# Shaping a minibinder for HutZ

How does a small protein hold on to a surface that mixes oily side chains with charges and backbone polar groups? Covering the oily parts releases water, but any polar group buried along the way needs a new partner. This site on the heme utilization protein HutZ, from a Gammaproteobacteria bacterium, poses that problem to a 75-residue minibinder.

Target sequence: MLATVTQGQNPAASYAPLVWLDGHCYLFLSELALHTRNLKRCSSISLVLIEAEGEAANPFSRRRITLDGSVLVVARDDSLFDRVLAEFHRRFGKVMTIIEPLADFSLFRVCLQAGRFVRGFGQAYDLSGEDLDELVHIDLGK

Starting binder: NNNEHVTPEEERRMRILAARLAEERKALPDNPEAQKIISQMEEIVEGKNARALDYLDTLYLYLKKIEEKEKAARQ

Computed backbone of the complex, before any changes:
């Protein structure tokens, strides 16, 4: 799940597929979708990766990662584009043969700046370090 | 298990979408791009490509755009 900023400077939540390549997160999104237009106007983004309901003992103990950052467009003529799209094909299959050639799809690289990991009730950690690979326990006071 | 972690409510929504796709296939019988999109959406809905669930909304918008273009072309 992702959060983007609307034209009125309000939050908007949506779902979008993503892939990881070399420690970076990528989104491949259509201009027909509101989140794409939001990201092109304001690059701020937040991502939530959450444990499926069927795997958690209850909704309040679901493990989750929240990642905050901004996006940059990866041009179709950039060699990174082909490398990332190969990951989309590997993960999402034949549907990507229809989607990739659609000219109004844009590839975004997510430049991550901060993160938080929650591993159940009362166990929350900030992600730290240059690669956001260290956990720092935080107080869940609110 | 199965191909993904689908809740009962998600299954109900998938069945509703599958019925709508059958109607879209009847509405656009002569458009090969629409038929390809419908076929991929059906695979996703049927759990054959559950990882692509989050593309369904975007694919549906493309399908509706094709319908609007064909409707305009008949006038």
């Amino acid at each position: 799940m992702l959060a983007t900023v609307t034209q009125g400077q309000n939050p908007a939540a949506s779902y979008a597929p993503l892939v990881w390549l070399d420690g970076h997160c990528y989104l491949f999104l259509s201009e027909l979708a509101l989140h794409t237009r939001n990201l092109k106007r304001c690059s701020s983004i937040s991502l939530v990766l959450i444990e499926a309901e069927g795997e958690a003992a209850n909704p309040f103990s679901r493990r989750r990662i929240t990642l905050d950052g901004s996006v940059l467009v990866v041009a179709r003529d950039d060699s990174l584009f082909d490398r990332v799209l190969a990951e989309f094909h590997r993960r999402f299959g034949k549907v990507m043969t229809i989607i990739e050639p659609l000219a109004d799809f844009s590839l975004f690289r997510v430049c991550l700046q901060a993160g938080r990991f929650v591993r159940g009730f009362g166990q929350a950690y900030d992600l730290s370090g240059e690669d956001l690979d260290e956990l720092v326990h935080i107080d869940l006071g609110k | 298990n199965n191909n993904e972690h689908v809740t009962p409510e998600e299954e109900r929504r998938m069945r509703i979408l599958a019925a709508r796709l059958a109607e879209e296939r009847k509405a656009l019988p002569d458009n090969p791009e629409a038929q390809k999109i419908i076929s991929q959406m059906e695979e996703i809905v049927e759990g054959k490509n559950a990882r692509a669930l989050d593309y369904l909304d975007t694919l549906y918008l493309y399908l509706k755009k094709i319908e609007e273009k064909e409707k305009a072309a008949r006038q």

Every structure and outcome here comes from computational prediction, with no assay behind it.

At the outset, the binder's helix 3 runs along the target from Phe92, past Pro17 and Ile99, to Leu32 and Asp104, while helix 2 meets target Lys94, Val95 and Ile98. Each variant makes one edit to the working design, the best binder so far, and is compared with it.

## Helix 2 beside the target's helical face

Problem: Does Gln40Asp, in helix 2, tend to improve or spoil binding?

Solution: It is predicted to spoil it. Gln40 lies against target Lys94, Val95 and Ile98 and hydrogen-bonds to the Val95 backbone, whereas the variant has no reliable bound structure. Aspartate is shorter, charged and unable to donate that bond, so it probably suits this greasy spot poorly.

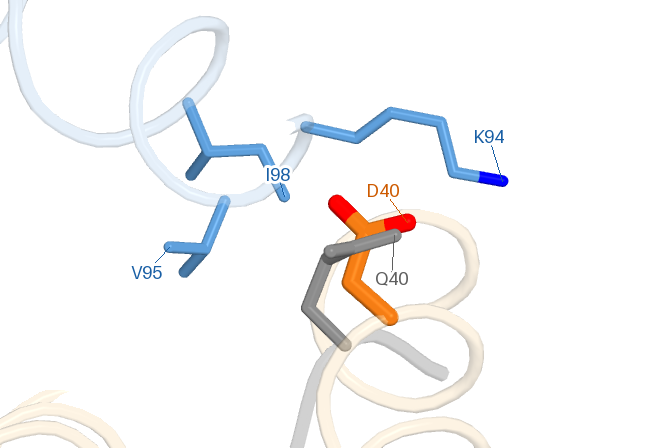
Gln40Asp laid onto the earlier pose, with the old side chain gray, the new one orange and target Lys94, Val95 and Ile98 blue. In every panel, a dashed line is a polar contact in that particular model; the text counts only contacts that most of the models share.

Problem: Does Lys36Trp, a turn earlier, compromise binding relative to the working design?

Solution: Yes, in the model it does. Lys36 only grazes target Ile98, and with tryptophan no convincing complex emerges. A rigid double ring may fit this edge badly, though so light a contact explains little.

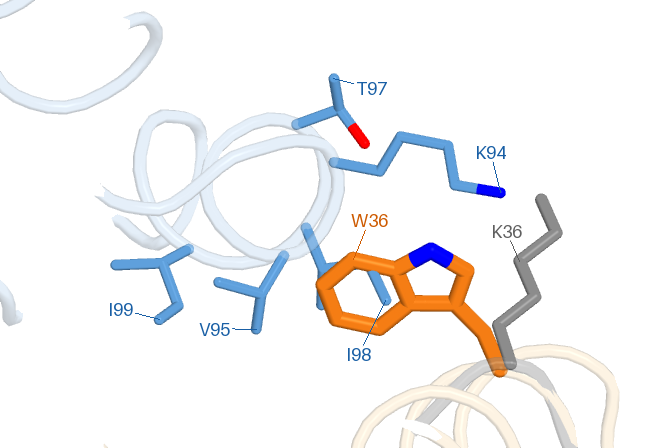
Lys36Trp laid onto the earlier pose, near target Lys94, Val95 and Ile98.

## The start of helix 3

Problem: Would ordering Asp54Lys give a better binder?

Solution: No, a worse one is expected. Asp54 rests on the target loop of Tyr15, Ala16 and Pro17, and lysine leaves the binding mode uncertain. That stretch offers no acidic side chain, so a long, positive residue may find nothing to pair with.

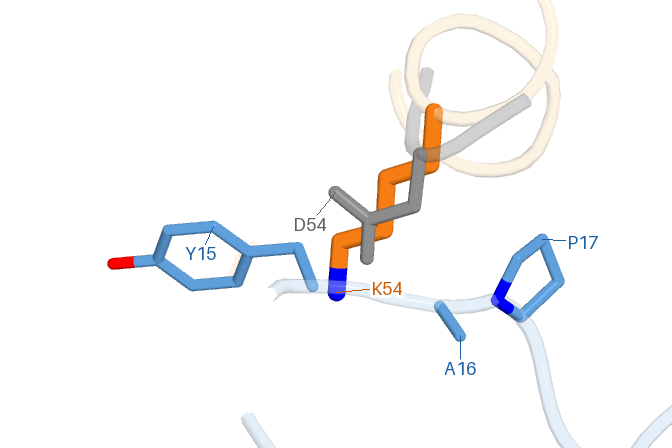
Asp54Lys beside target Tyr15, Ala16 and Pro17.

Problem: Does Ala52Leu make the binder hold the target better?

Solution: No, it is predicted to bind worse. Ala52 sits against target Phe92, and the leucine variant cannot be placed with confidence. Both residues are nonpolar, which suggests a shortage of room.

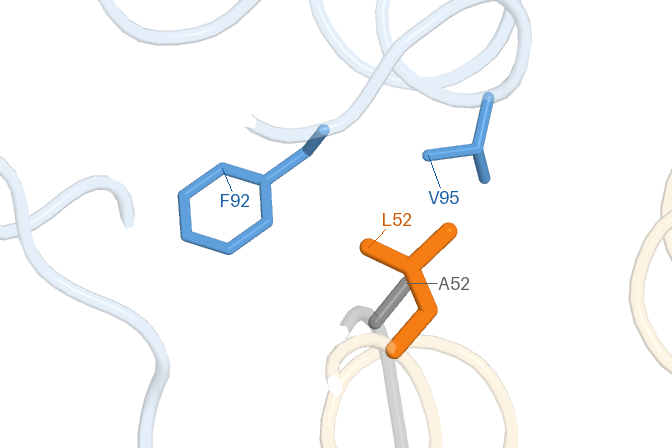
Ala52Leu beside target Phe92 and Val95.

Problem: Which direction does binding move with Tyr55Glu?

Solution: Downward, by prediction. Tyr55 nestles among target Pro17, Met96 and Ile99 and hydrogen-bonds to the Phe28 backbone. Glutamate yields no dependable complex, probably because it removes the ring and brings a charge into an oily pocket.

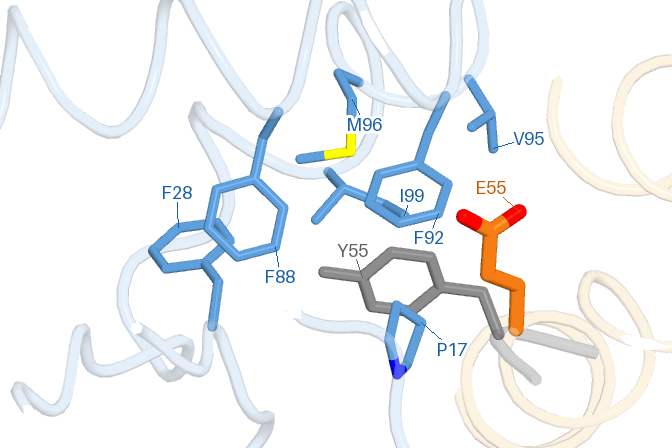
Tyr55Glu laid onto the earlier pose, among target Pro17, Phe28, Met96 and Ile99.

Problem: Would the Asp54Tyr variant bind more weakly than the working design, or more strongly?

Solution: More strongly, the model suggests, and the edit is carried forward. Tyrosine keeps aspartate's contacts with target Ala16 and Pro17, gives up Tyr15, and reaches His35 with both packing and a hydrogen bond. A ring with a polar tip seems suited to this partly polar spot.

The pose also shifts. Binder Arg51 gains a hydrogen bond to the target's Arg91 backbone, and binder Tyr55 adds target Val95 and Phe105. Binder Ala52 and Tyr62 lose their packing on target Phe92 and Leu32, respectively.

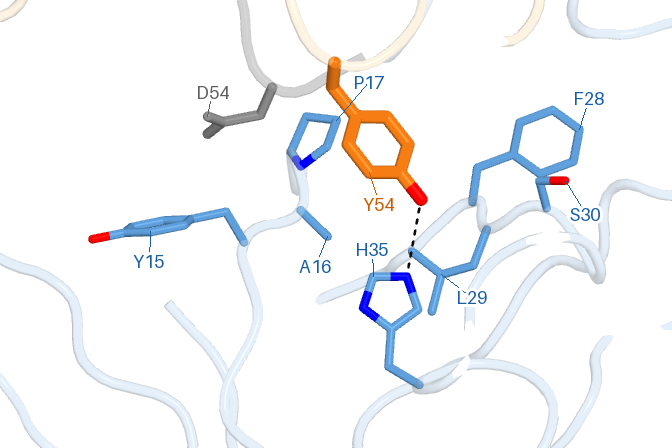
Asp54Tyr near target Tyr15, Ala16, Pro17 and His35.

Problem: Does Tyr55Val tend to improve or spoil binding?

Solution: It is predicted to spoil it badly. Tyr55 now touches target Pro17, Val95, Met96, Ile99 and Phe105, and valine gives no credible pose. Being nonpolar is apparently not enough, as valine is too short to span the pocket.

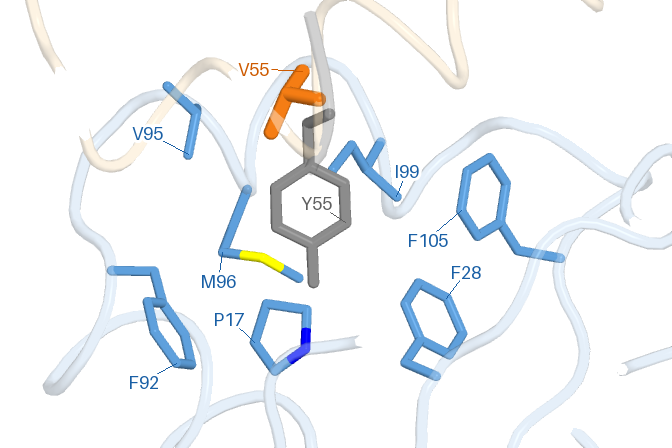
Tyr55Val among target Pro17, Val95, Met96, Ile99 and Phe105.

Problem: Does Tyr54Ile compromise binding?

Solution: Yes, computed binding falls. Isoleucine still covers target Ala16 and Pro17 but loses His35 altogether. Binder Arg51 lets go of target Arg91 and Phe92, and binder Tyr55 of target Phe105. Tyrosine's reach and hydroxyl may therefore help seat its neighbours too.

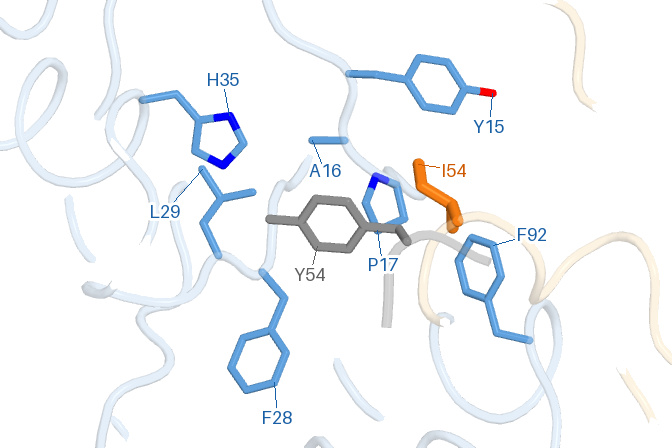
Tyr54Ile near target Ala16, Pro17 and His35.

## The N-terminal loop and helix 2

Problem: Would ordering Glu4Phe, in the binder's N-terminal loop, give a better binder?

Solution: No, an equivalent one is expected, so Glu4 stays. It lies against the like-charged target Glu53, while phenylalanine makes no lasting contact. Removing that apparent repulsion brings no clear gain, perhaps because a loose end contributes little.

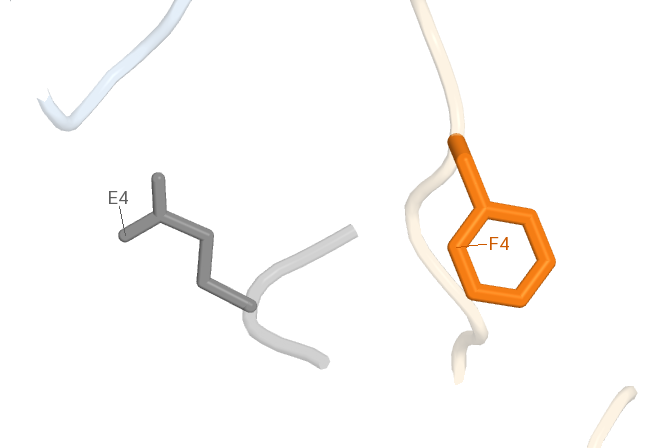
Glu4Phe, with the old binder laid onto the new pose and no target residue close enough to draw.

Problem: Does Ile44Phe, in helix 2, make the binder hold the target better?

Solution: No, it is predicted to bind far worse. Ile44 has no steady target contact, yet phenylalanine leaves no trustworthy complex. The contacts do not explain this, although a ring might disturb the binder's own packing.

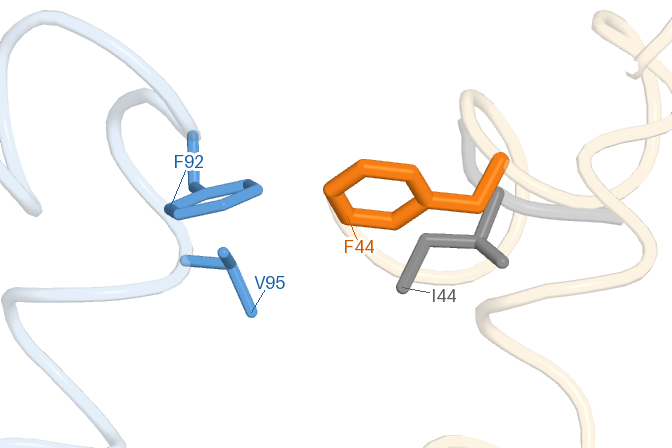
Ile44Phe laid onto the earlier pose, near target Phe92 and Val95.

Problem: Which direction does binding move with Gln40Met?

Solution: Downward, in the model. Methionine retains target Lys94 and Ile98 but loses both the packing on Val95 and the hydrogen bond to its backbone. Neither methionine nor aspartate can donate that bond, which points to a role for glutamine's amide in this pose.

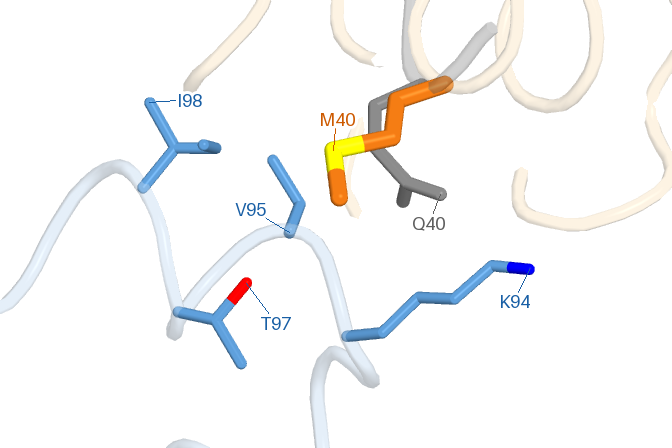
Gln40Met beside target Lys94, Val95 and Ile98.

## Along helix 3 and its neighbouring helix

Problem: Would the Leu61Ala variant, farther along helix 3, bind more weakly or more strongly?

Solution: Probably neither, as the predictions are roughly equal, and Leu61 stays. By now it merely brushes target Leu32, and alanine has no steady partner. So marginal a contact seems dispensable.

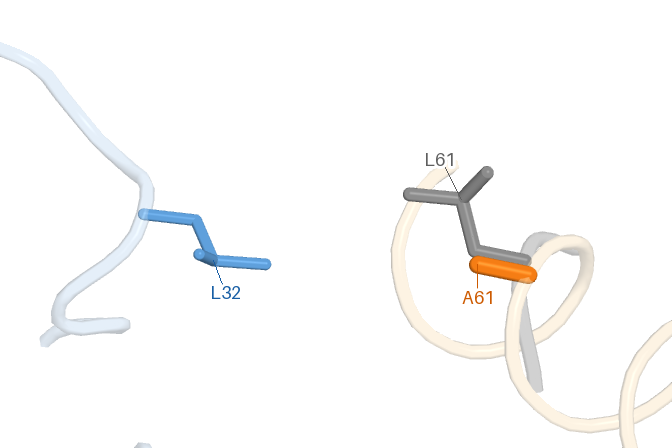
Leu61Ala near target Leu32.

Problem: Does Tyr55Ile tend to improve or spoil binding?

Solution: It is predicted to spoil it severely. Tyrosine's spread of contacts from target Pro17 to Phe105 gives way to an uncertain pose. With glutamate, valine and isoleucine all falling short, the pocket appears to favor a large, flat ring, though these edits do not separate the ring from its hydroxyl.

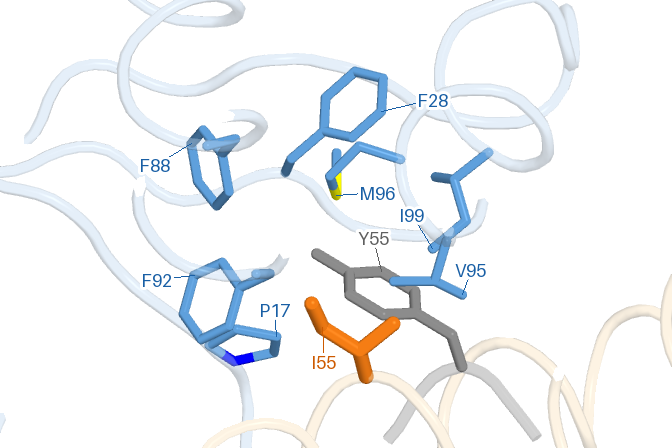
Tyr55Ile among target Pro17, Phe92, Val95, Met96 and Ile99.

Problem: Does Tyr54Leu compromise binding?

Solution: Yes, by prediction it does. Leucine covers target Tyr15, Ala16 and Pro17 but, like isoleucine, misses His35. Binder Arg51 loses its bond to the target's Arg91 backbone, and binder Tyr55 loses target Val95 and Phe105. A new salt bridge from binder Glu43 to target Lys94 evidently does not make up the difference.

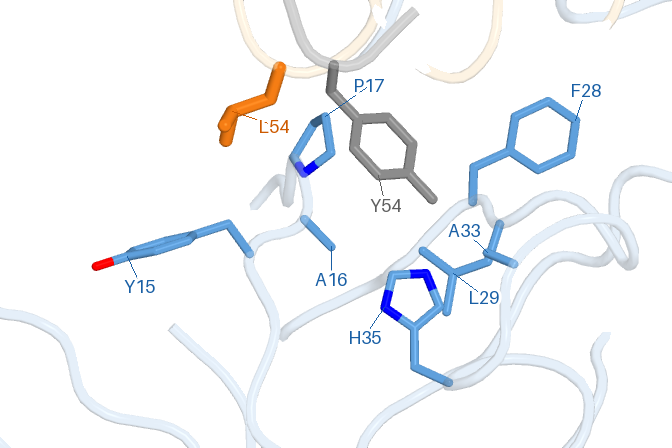
Tyr54Leu near target Tyr15, Ala16, Pro17 and His35.

Problem: Would ordering Ile37Pro, in helix 2, give a better binder?

Solution: No, a far worse one is expected. Ile37 leans on target Ile98, and the proline variant finds no convincing pose. Proline lacks the backbone NH that a helix relies on, so it may distort helix 2 as well as removing a nonpolar contact.

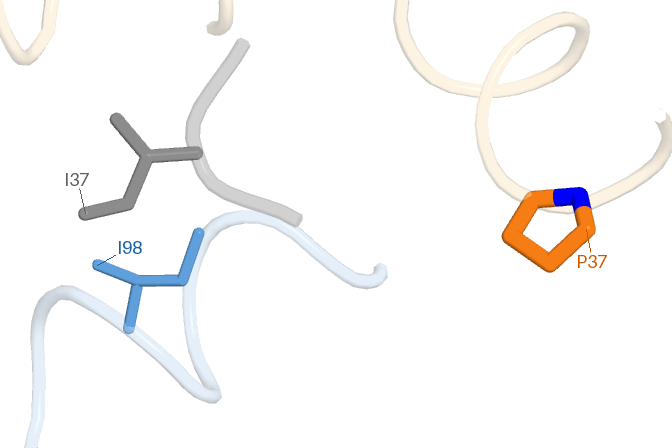
Ile37Pro laid onto the earlier pose, beside target Ile98.

Problem: Does Thr58Ile, in the middle of helix 3, make the binder hold the target better?

Solution: Yes, predicted binding goes up, and the edit joins Asp54Tyr in the working design. Threonine touches target Ile99 and Phe105, while isoleucine keeps only Phe105. Replacing a hydroxyl with hydrocarbon plausibly suits that aromatic neighbour.

The pose shifts too, so the benefit may be spread out. Binder Ile44 and Ala52 settle onto target Val95, and binder Tyr55 regains its hydrogen bond to the target's Phe28 backbone. Binder Gln40 releases target Lys94 and Val95, including its hydrogen bond, so that bond is not needed in every pose.

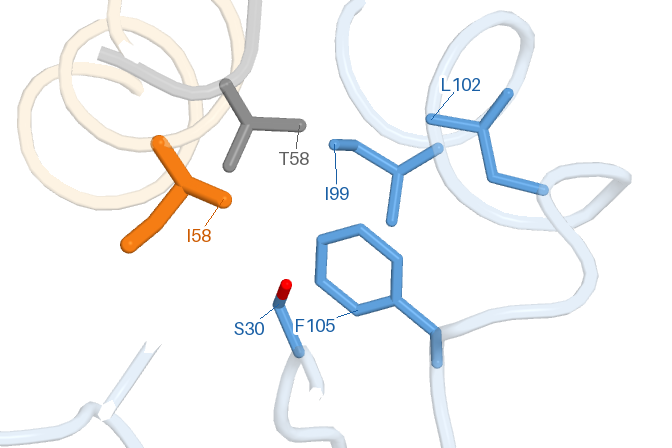
Thr58Ile near target Ile99, Leu102 and Phe105.

Problem: Which direction does binding move with Leu56Phe, also in helix 3?

Solution: Sharply downward, in the model. Leu56 presses on target Val95, and phenylalanine gives no reliable complex. With binder Ile44 and Ala52 also gathered around that valine, there is probably no room for a ring.

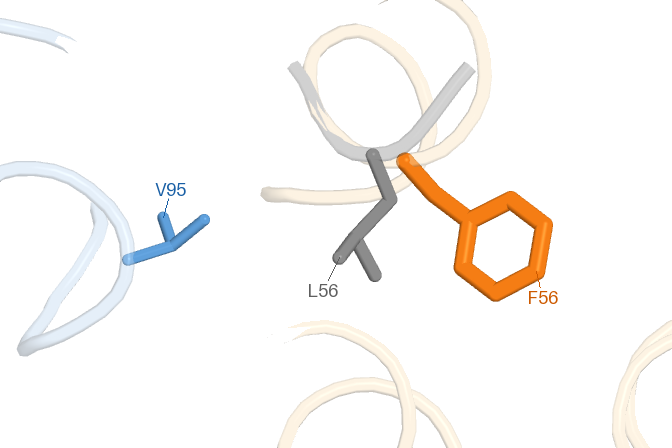
Leu56Phe beside target Val95.

Problem: Would the Tyr62Arg variant, farther along helix 3, bind more weakly or more strongly?

Solution: More strongly, by prediction, and the edit is kept. Tyr62 only skims target Leu32 and Leu102 in this pose. Arginine packs against both and forms a salt bridge with target Asp104. Its hydrocarbon stem and positive tip seem to match a patch where leucines sit beside an acid.

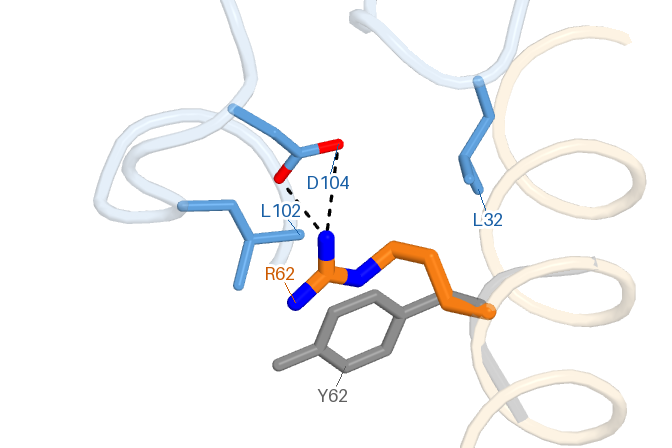
Tyr62Arg with target Leu32, Leu102 and Asp104.

Problem: Does Ala34Gln, in helix 2, tend to improve or spoil binding?

Solution: It seems to do neither in the model, so Ala34 stays. Neither residue keeps a target contact. Elsewhere, binder Ile37 comes to rest on target Ile98 and binder Arg51 nears the like-charged target Arg91, with no clear net effect.

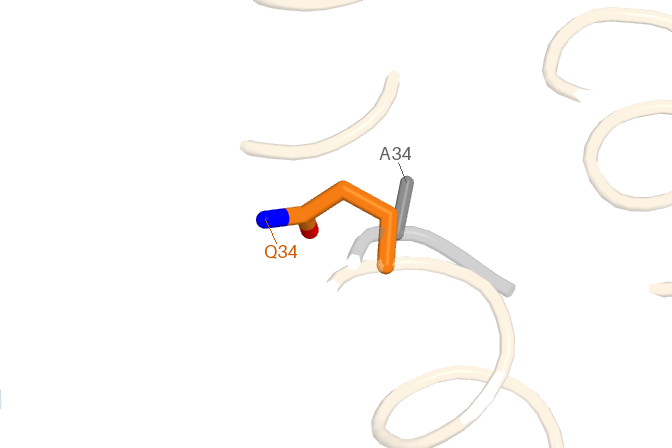
Ala34Gln, with no target residue close enough to draw.

## The interface as a whole

The best design carries Asp54Tyr, Thr58Ile and Tyr62Arg. It is predicted to bind far better than the start, with a confidently modelled interface.

Final binder: NNNEHVTPEEERRMRILAARLAEERKALPDNPEAQKIISQMEEIVEGKNARALYYLDILYLRLKKIEEKEKAARQ

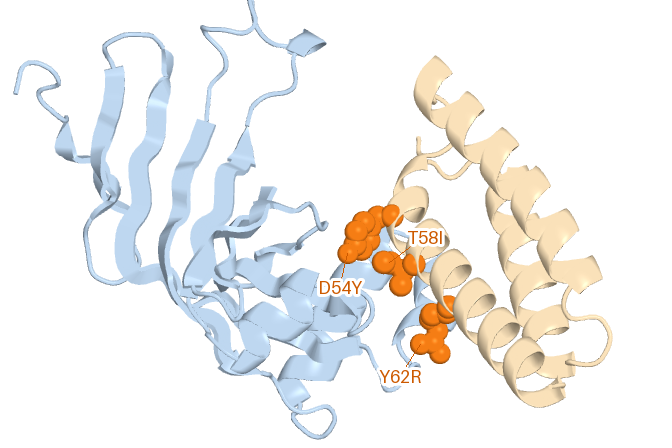
The final complex, with the target pale blue, the binder pale orange and the side chains changed from the start as orange spheres.

The predictions favor an interface centred on binder Tyr55, whose ring sits among target Pro17, Phe88, Phe92, Val95, Met96, Ile99 and Phe105, with a hydrogen bond to the Phe28 backbone. They also favor tyrosine at binder position 54, over the target's Tyr15 to Pro17 loop. Its bond to target His35 is absent from the final model, so that bond may not be its whole value.

Around this centre, the models prefer modest nonpolar side chains. Binder Ile44, Ala52 and Leu56 surround target Val95, Ile58 meets target Phe105, and Leu59 covers target Ile98 and Ile99. At the margins, arginine is favored at binder position 62, pairing with target Asp104, and glutamine at 40, beside target Ile98. Binder Glu43 and Asn49 add links to target Lys94 and the Phe92 backbone, though neither is tested by an edit.

The predictions argue against shrinking or charging binder Tyr55, putting lysine or an aliphatic residue at 54, adding bulk at 36, 44, 52 or 56, and placing proline at 37. What they favor is a filled aromatic pocket, snug nonpolar packing around it, and complementary charge at the rim.